# Substitutions in an antibody Fv against NblA

The target is phycobilisome degradation protein NblA from Cyanobacteriota.

Target sequence: MTPTIMRQLWSVVEAAQAMTLLQLDDASLVQWLVKQTTTQALLDPKDTDFLSDYIQARLSLIRDIAYERQQS

Starting Fv, with heavy (HC) and light (LC) chains each numbered sequentially: VH: QVQLVQSGAEVKKPGASVKVSCKASGYISKHQFIHWVRQAPGQGLEWMGYIRIESGYTKYAQNFQDRVTMTRDTSISTAYMELSRLRSDDTAVYYCARPIIDPYGIITLKYWGQGTTVTVSS VL: DIVMSQSPSSLSASVGDRVTITCKSSQSLLNSNFDKNALAWYQQKPGKSPKLLIYWASKLESGVPDRFSGSGSGTDFTLTISSLQPEDFATYYCQQGGDSVTFGQGTKLEIK

Co-folded model of the target and the binder:
């Protein structure tokens, strides 16, 4: 997975409403983030799978970021 | 809301040790770190190190590595900083601080305790 | 260790002035994988804990007035107060936060 895709993912997480990140279940949140991250990129299916796996491993981090943002 | 509440002021003699506590309340993340920063009277901020709450992993600033010990008790959401072999120039306000949680590995200290004054005098 | 140098050490200014404080690091603070600089700015008033103003060099912390701004990348960074207010009397610190933490020595801002 390239640095560019990682930057896009975390930019999406930064811009997303905290409620969206916190209210979606695991599968829906992964799908939503993959879609948002890849809206302008032509990705090899293998790169999309790596992105999905990368997000799944980090769901608790993503939700912690969102929860902390909601507290401020 | 995240709050960090520190133990009270301490007066110590040279050669003694001091142990300062920092109790976190509010949202508790498994990704949480507690940093320790001190400030001598009229001086700037000096970073001492951090502890990762989940694992207990520590990193100490080089100037403190042989004298500082950072620990935590996860059951009461409390971190501790112990400084040994105190000398008069350890007189300072000691702060605990918690960084924002971010994926970039960048340390930004957003939440600060109220500070604990440690006075070392003969 | 990364050394952080602030300039000036102190300054006096009037309400309404534009104030600029600079910070220079001995090594680049840019994380090229994420295009983020590991640089934060803090305000500290006497007897109080430091308060985060700016992080990632230019991102304004929630609740901080927009007269504060941060700029720069790599080794050279600037905190700007566009129109100084009486409550801005304080000491300001820059901080690098790569894999360790270093603070600049501070800039004391006095308002006349």
């Amino acid at each position: 997975m390239t640095p560019t895709i990682m930057r896009q993912l975390w930019s999406v997480v930064e811009a997303a409403q905290a409620m969206t990140l916190l209210q979606l279940d695991d599968a829906s949140l992964v799908q939503w983030l993959v879609k948002q991250t890849t809206t302008q990129a032509l990705l090899d299916p293998k790169d999309t799978d790596f992105l999905s796996d990368y997000i799944q491993a980090r769901l608790s981090l993503i939700r912690d970021i969102a929860y902390e943002r909601q507290q401020s | 809301q995240v709050q960090l509440v520190q133990s009270g002021a301490e007066v110590k003699k040279p050669g003694a040790s001091v142990k300062v506590s920092c109790k976190a309340s509010g949202y508790i993340s498994k990704h949480q770190f507690i940093h320790w920063v001190r400030q001598a009277p009229g001086q700037g901020l000096e970073w001492m190190g951090y502890i990762r709450i989940e694992s207990g992993y520590t990193k100490y600033a080089q100037n403190f590595q042989d004298r500082v010990t950072m620990t935590r008790d996860t059951s009461i959401s409390t971190a501790y900083m112990e400084l040994s072999r105190l000398r008069s120039d350890d007189t300072a306000v000691y702060y605990c601080a918690r960084p924002i949680i971010d994926p970039y590995g960048i340390i930004t200290l957003k939440y600060w305790g109220q500070g604990t004054t440690v006075t070392v005098s003969s | 260790d990364i050394v952080m140098s602030q300039s000036p050490s102190s300054l006096s200014a009037s309400v309404g002035d534009r104030v600029t404080i600079t910070c220079k690091s001995s090594q680049s603070l840019l994380n090229s994988n994420f295009d983020k600089n590991a640089l934060a700015w803090y305000q500290q008033k006497p007897g109080k804990s430091p308060k985060l103003l700016i992080y990632w060099a230019s991102k304004l912390e929630s609740g901080v007035p927009d007269r504060f701004s941060g700029s720069g990348s790599g080794t050279d960074f600037t905190l700007t107060i566009s129109s100084l207010q009486p409550e801005d009397f304080a000491t300001y610190y820059c901080q690098q936060g790569g894999d360790s933490v270093t603070f600049g020595q501070g800039t004391k801002l006095e308002i006349k």

Every structure and outcome here reflects a computed picture of the interface, and none comes from a laboratory measurement.

## The heavy-chain loops and CDR-L1

What happens with HC Tyr27Glu + Tyr104Ile, in CDR-H1 and CDR-H3?

Predicted affinity decreases sharply, so the starting design remains the reference, the best design so far. HC Tyr27 rests against target Asp64 and Tyr67 and hydrogen-bonds to Asp64, while HC Tyr104 lies against target Trp10 and hydrogen-bonds to Glu14. The variant cannot be placed reliably. Repulsion from Asp64 or lost aromatic packing could be responsible, but this step cannot separate them.

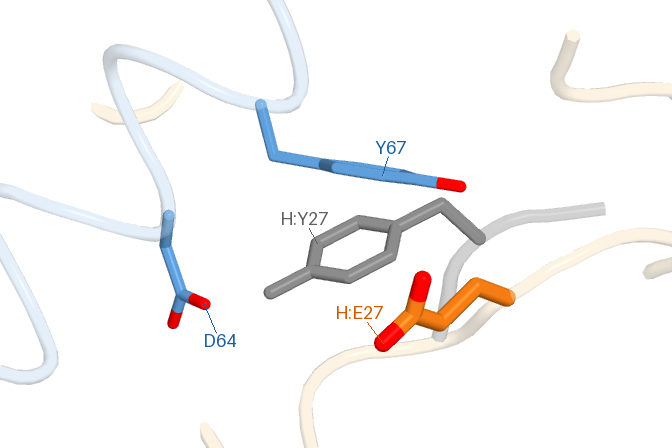
HC Tyr27Glu is laid onto the earlier design's pose, with the old side chain gray, the new one orange, and target Asp64 and Tyr67 blue. Each close-up shows one of several predicted models, with close polar atoms joined by dashes; the discussion ignores those that don't recur across predictions.

How does LC Lys36Arg, in CDR-L1, fare?

It is predicted to be deleterious and is dropped. The lysine forms a salt bridge with target Glu14, whereas the arginine variant's binding geometry is uncertain. Both residues are positive, so the shape of the charged group may matter here.

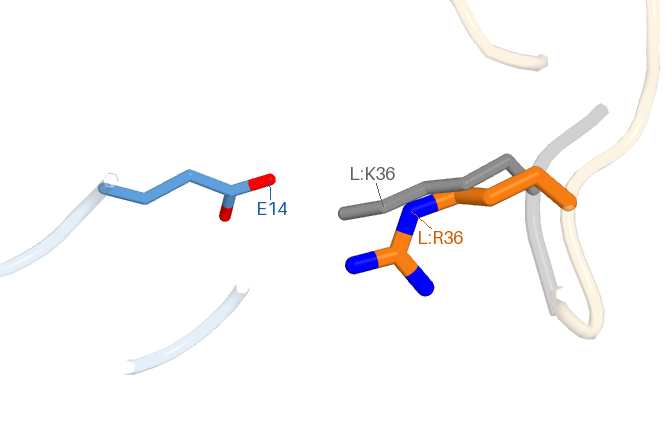
LC Lys36Arg is shown with target Glu14.

What does LC Asp35Gly do, one position earlier?

The substitution is predicted to be neutral, and the reference keeps aspartate. Either residue only grazes target Arg7. Since glycine removes the side chain altogether, the carboxylate appears to contribute little, despite the opposite charge nearby.

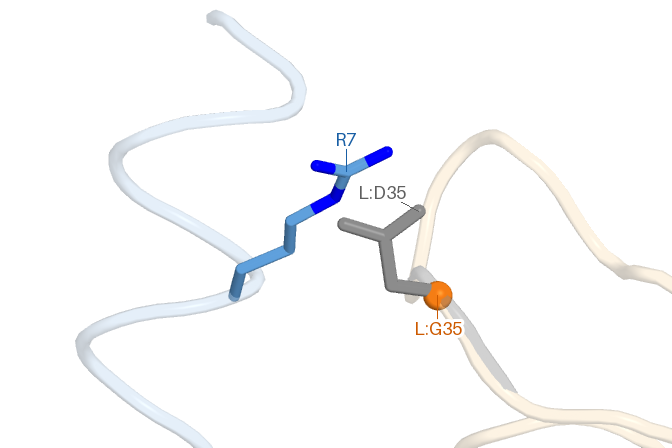
LC Asp35Gly is shown with target Arg7.

What follows from HC Arg98Tyr, at the base of CDR-H3?

Predicted affinity decreases greatly, and arginine stays. It makes a salt bridge with target Glu68, and with tyrosine no dependable arrangement of the complex emerges. A neutral ring cannot supply that charge pairing, which is the likely cause.

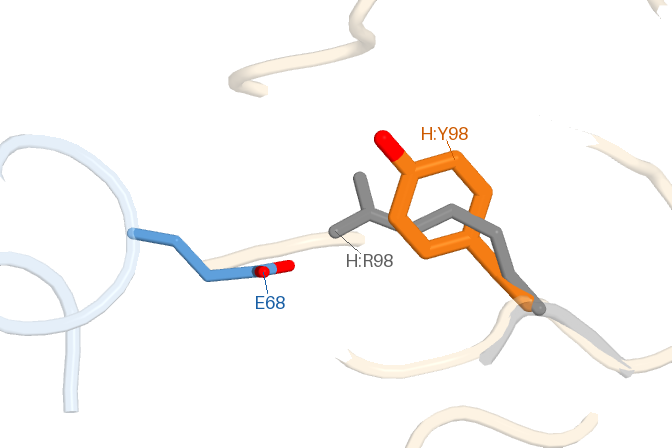
HC Arg98Tyr is overlaid on the earlier design's pose beside target Glu68.

How does the design respond to HC Ser29Trp, in CDR-H1?

Predicted affinity decreases, leaving the reference unchanged. Serine's small hydroxyl group hydrogen-bonds to target Asp64. The variant's contacts are too uncertain to read, but a bulky indole probably cannot reproduce that bond in the same space.

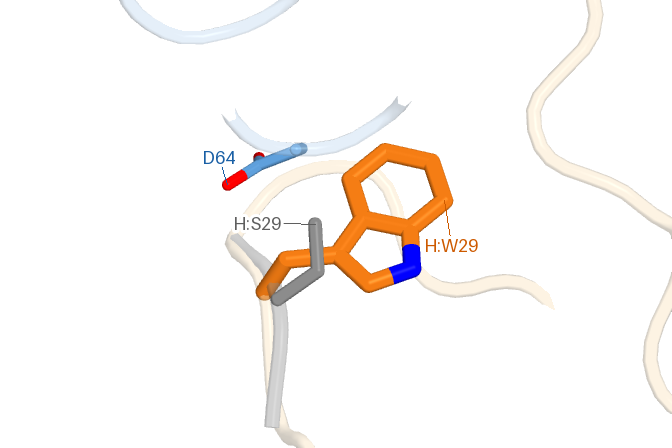
HC Ser29Trp is shown with target Asp64.

What is the effect of HC Ile101Val + Tyr104Val, both in CDR-H3?

The pair is predicted to be deleterious and is set aside. HC Ile101 nestles against target Asp64 and Glu68 and has a backbone hydrogen bond to Glu68, while HC Tyr104 engages target Trp10 and Glu14. The variant has no trustworthy placement. Smaller side chains may leave these surfaces poorly covered, though neither substitution is isolated.

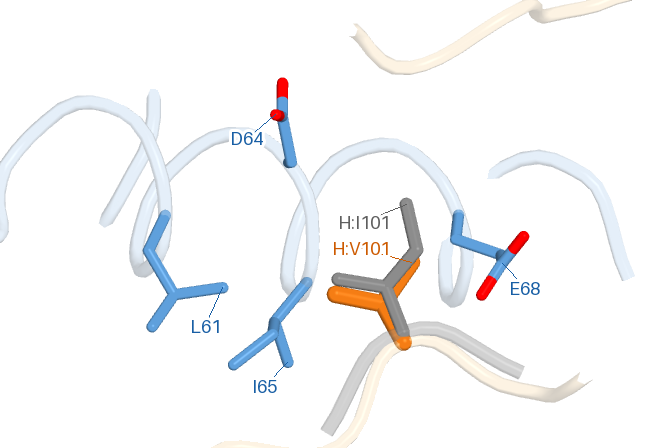
HC Ile101Val is shown with target Leu61, Asp64, Ile65 and Glu68.

What about HC Ile101Tyr on its own?

It is predicted to be strongly deleterious, so isoleucine is retained. The fit against target Asp64 and Glu68 gives way to an ill-defined complex. The site may suit isoleucine's particular size and shape, with a large ring disturbing both the packing and the backbone hydrogen bond.

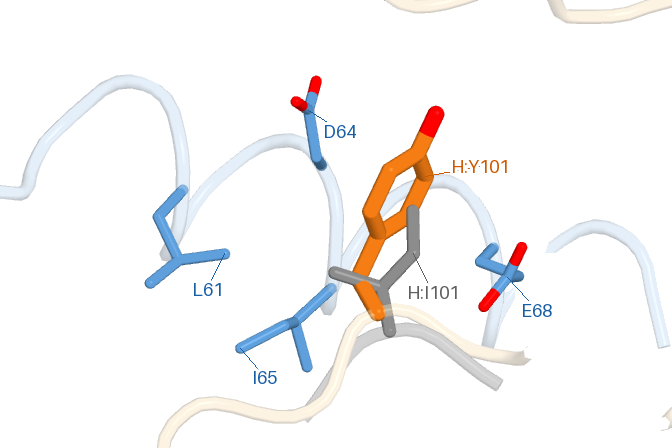
HC Ile101Tyr is shown with target Leu61, Asp64, Ile65 and Glu68.

What does HC His31Arg do in CDR-H1?

Predicted affinity increases, and this variant becomes the reference. Histidine lies against target Ser60 and Leu61 and hydrogen-bonds to Asp64. Arginine hydrogen-bonds to Ser60, rests along Leu61 and Asp64, and forms a salt bridge with Asp64. Histidine is mostly uncharged at neutral pH, so the gain plausibly comes from a full positive charge on a side chain that still reaches the leucine.

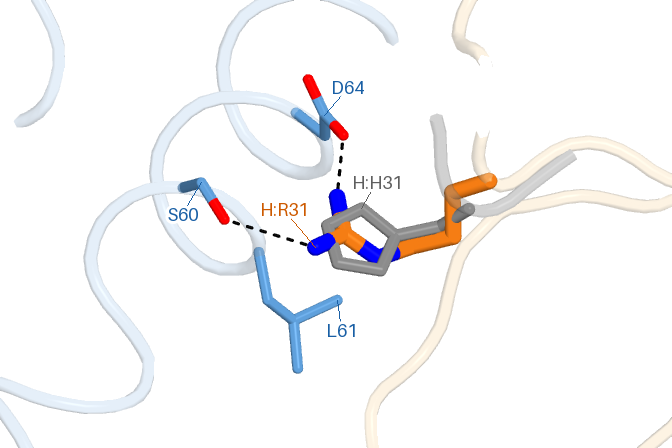
HC His31Arg is shown with target Ser60, Leu61 and Asp64.

## The middle of CDR-H3

How does HC Ile101Asn + Pro103Phe compare with the new reference?

Predicted affinity decreases steeply, and neither substitution is kept. In the reference, HC Ile101 contacts target Asp64 and keeps its backbone bond to Glu68, while HC Pro103 sits against target Trp10 and Ile65. How the variant would dock is unclear. Asparagine gives up hydrophobic surface, and phenylalanine adds bulk while freeing the backbone, so either could be to blame.

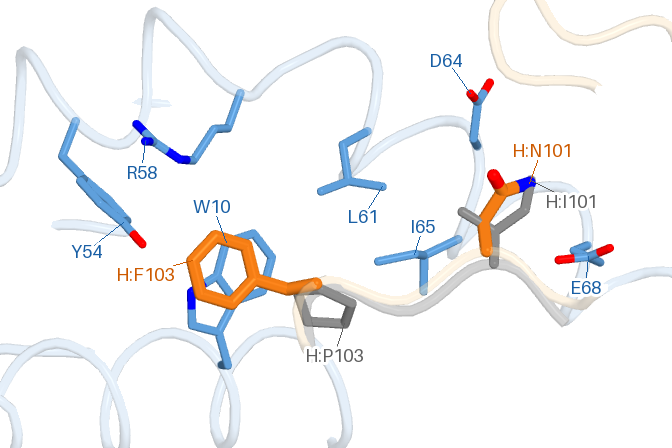
HC Ile101Asn + Pro103Phe is shown with target residues including Trp10, Asp64, Ile65 and Glu68.

What comes of HC Pro103Asn + Tyr104His?

This step is predicted to be highly deleterious, and the reference stands. Both original residues lean on target Trp10, with proline also reaching Ile65 and tyrosine bonding to Glu14. No reliable binding mode is found for the variant. More polar side chains may cover the tryptophan poorly, although their separate effects are unknown.

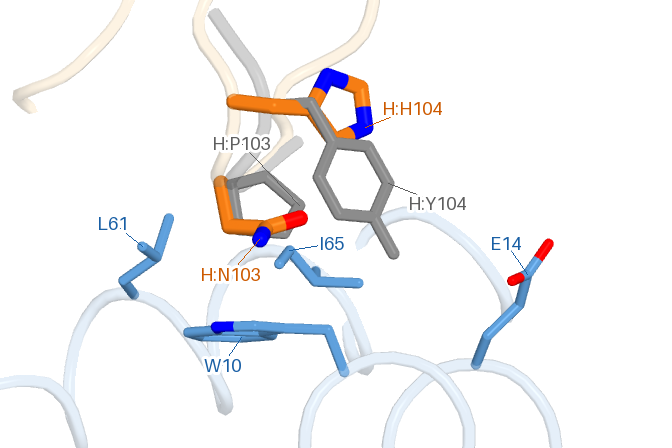
HC Pro103Asn + Tyr104His is shown with target Trp10, Glu14, Leu61 and Ile65.

## The light-chain loops and CDR-H1

What happens with LC Asn33Thr + Asp99Lys, in CDR-L1 and CDR-L3?

Together they are predicted to be beneficial, and both join HC His31Arg in the reference. LC Thr33 keeps the backbone hydrogen bond that asparagine makes to target Arg7, and LC position 99 has no persistent target contact before or after. The contacts do not explain the gain, and neither substitution can be credited alone.

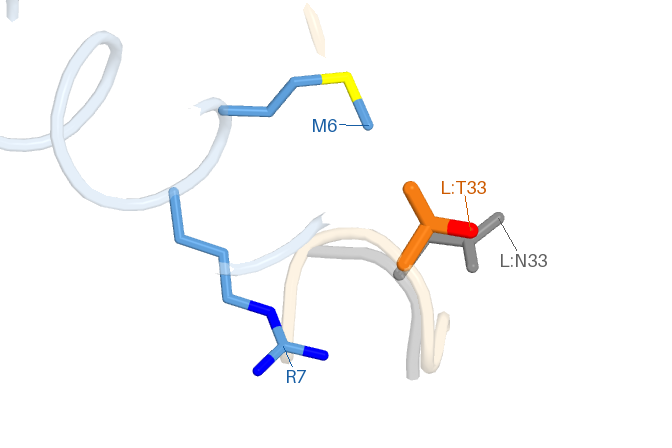
LC Asn33Thr is shown with target Met6 and Arg7.

How does HC Arg31Leu, back in CDR-H1, turn out?

Predicted affinity decreases sharply, so arginine stays. Leucine preserves the contact with target Leu61 but loses the salt bridge to Asp64 and the hydrogen bonds to Ser60, including its backbone. Taken with the histidine comparison, this suggests that the position rewards hydrogen bonding and positive charge beyond hydrophobic contact alone.

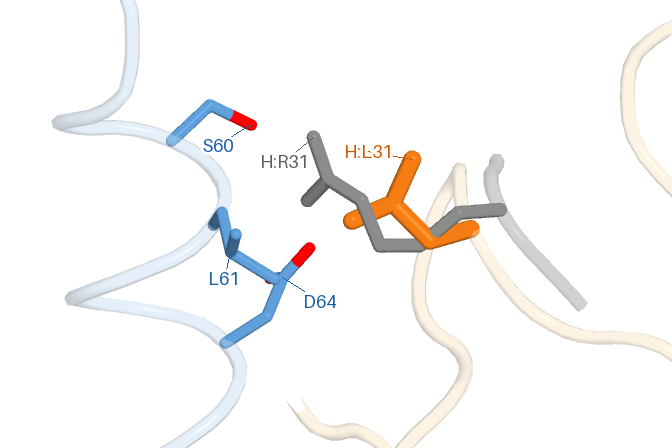
HC Arg31Leu is shown with target Ser60, Leu61 and Asp64.

What does LC Ser62Tyr do in CDR-L2?

Predicted affinity is essentially unchanged, and the substitution is not carried forward. Serine has no lasting contact with the target, whereas tyrosine reaches its terminal Ser72. Meanwhile, HC Pro103 loses touch with target Ile65. These changes may offset each other, or both may matter little.

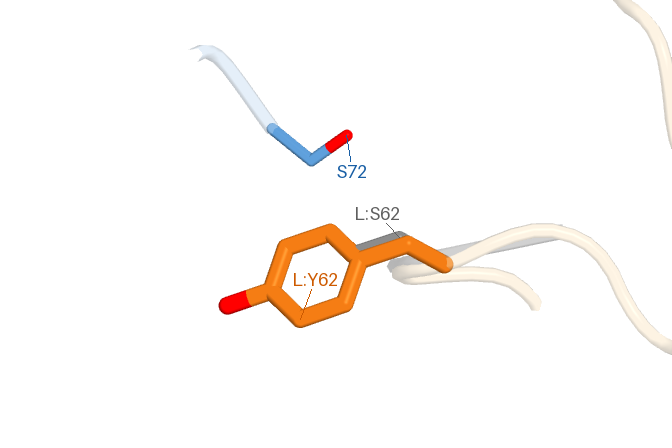
LC Ser62Tyr is shown with target Ser72.

## CDR-H3 and the light-chain surface

What is the effect of HC Asp102Asn, in CDR-H3?

Predicted affinity increases, and the substitution enters the reference. Aspartate only brushes target Leu61, and asparagine brushes Leu61 and Ile65, while the packing of HC Pro103 against Ile65 is lost. These contacts do not account for the gain. One possibility is that removing a negative charge eases repulsion from the target helix bearing Asp64 and Glu68.

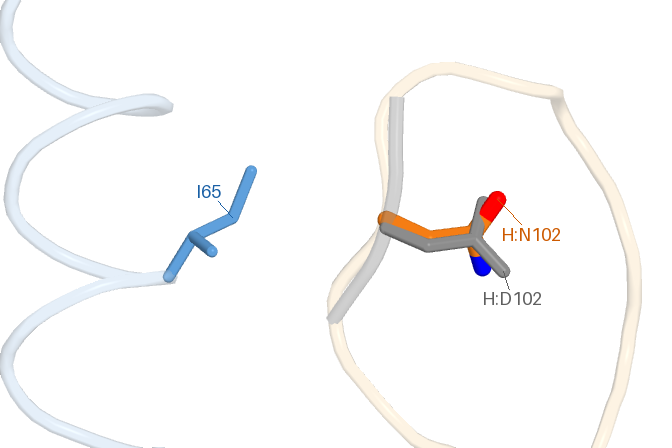
HC Asp102Asn is shown with target Ile65.

How does HC Tyr104Met fare in the same loop?

It is predicted to be strongly deleterious and is discarded. In the current reference, tyrosine lies against target Trp10, but methionine makes no consistent target contact. A new contact between LC Thr33 and target Met6 does not compensate. A broad aromatic ring seems important here, which also fits the losses when isoleucine, valine or histidine appears in paired substitutions.

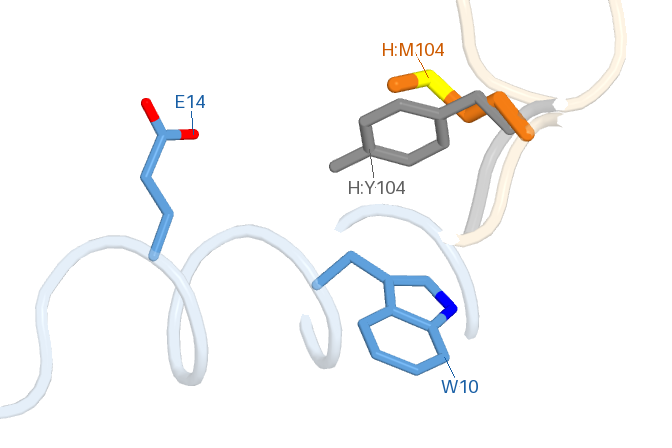
HC Tyr104Met is shown with target Trp10 and Glu14.

What follows from LC Asp35Gln, in CDR-L1?

This step is predicted to be neutral, so aspartate remains. It now rests against target Arg7, and glutamine does the same. As with glycine earlier, the result suggests that a negative charge is dispensable here.

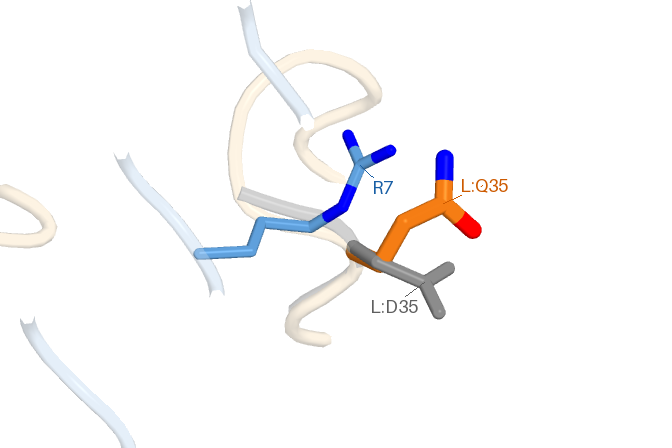
LC Asp35Gln is shown with target Arg7.

What does LC Trp56Val do in CDR-L2?

Predicted affinity decreases, and the reference keeps tryptophan. Its ring lies against target Glu14, whereas valine has no sustained contact with the target. LC Thr33 again picks up target Met6 without making up the difference. Valine is probably too short to cover the glutamate as the wide indole does.

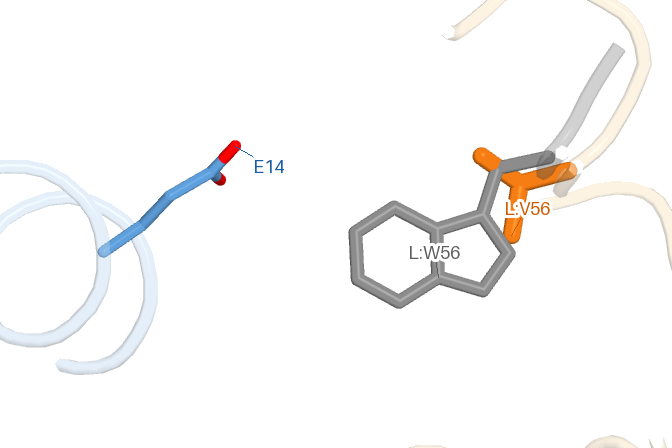
LC Trp56Val is shown with target Glu14.

## The whole interface

The best design overall carries HC His31Arg + Asp102Asn and LC Asn33Thr + Asp99Lys. Its predicted affinity is far higher than that of the starting Fv, and its interface is modelled with confidence.

Final sequence: VH: QVQLVQSGAEVKKPGASVKVSCKASGYISKRQFIHWVRQAPGQGLEWMGYIRIESGYTKYAQNFQDRVTMTRDTSISTAYMELSRLRSDDTAVYYCARPIINPYGIITLKYWGQGTTVTVSS VL: DIVMSQSPSSLSASVGDRVTITCKSSQSLLNSTFDKNALAWYQQKPGKSPKLLIYWASKLESGVPDRFSGSGSGTDFTLTISSLQPEDFATYYCQQGGKSVTFGQGTKLEIK

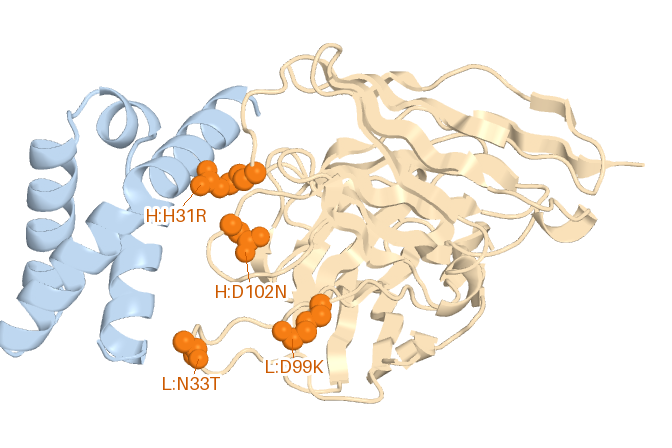
The final complex is shown with the target pale blue, the binder pale orange, and side chains that differ from the start as orange spheres.

Along the target's helical stretch from Ser60 to Glu68, the predictions favor positive charge and hydrogen-bond donors. HC Arg31 pairs with target Asp64 while also engaging Ser60 and Leu61, HC Arg98 pairs with target Glu68, and the small HC Ser29 bonds to Asp64. HC Ile101 supplies branched, nonpolar packing against both acids, and HC Tyr111, never varied, adjoins Glu68. At HC position 102, a neutral amide is preferred to an acid.

On the helix bearing target Met6, Arg7, Trp10 and Glu14, the predictions favor rings: HC Tyr104 against Trp10 and LC Trp56 against Glu14. HC Pro103 and LC Phe34 also cover Trp10, though the proline is changed only in pairs and the phenylalanine never. LC Ser32 and Thr33 hold Arg7 through backbone hydrogen bonds. Lysine is preferred to arginine at LC position 36, although its starting salt bridge is not among the final contacts. LC positions 35 and 62 tolerate the substitutions tried.

The predictions argue against removing the positive charge at HC 31 or 98, putting large rings at HC 29 or 101, or trading the aromatics at HC 104 and LC 56 for aliphatic side chains. They favor a binder that meets target Asp64 and Glu68 with arginines and keeps aromatic cover over Trp10 and Glu14.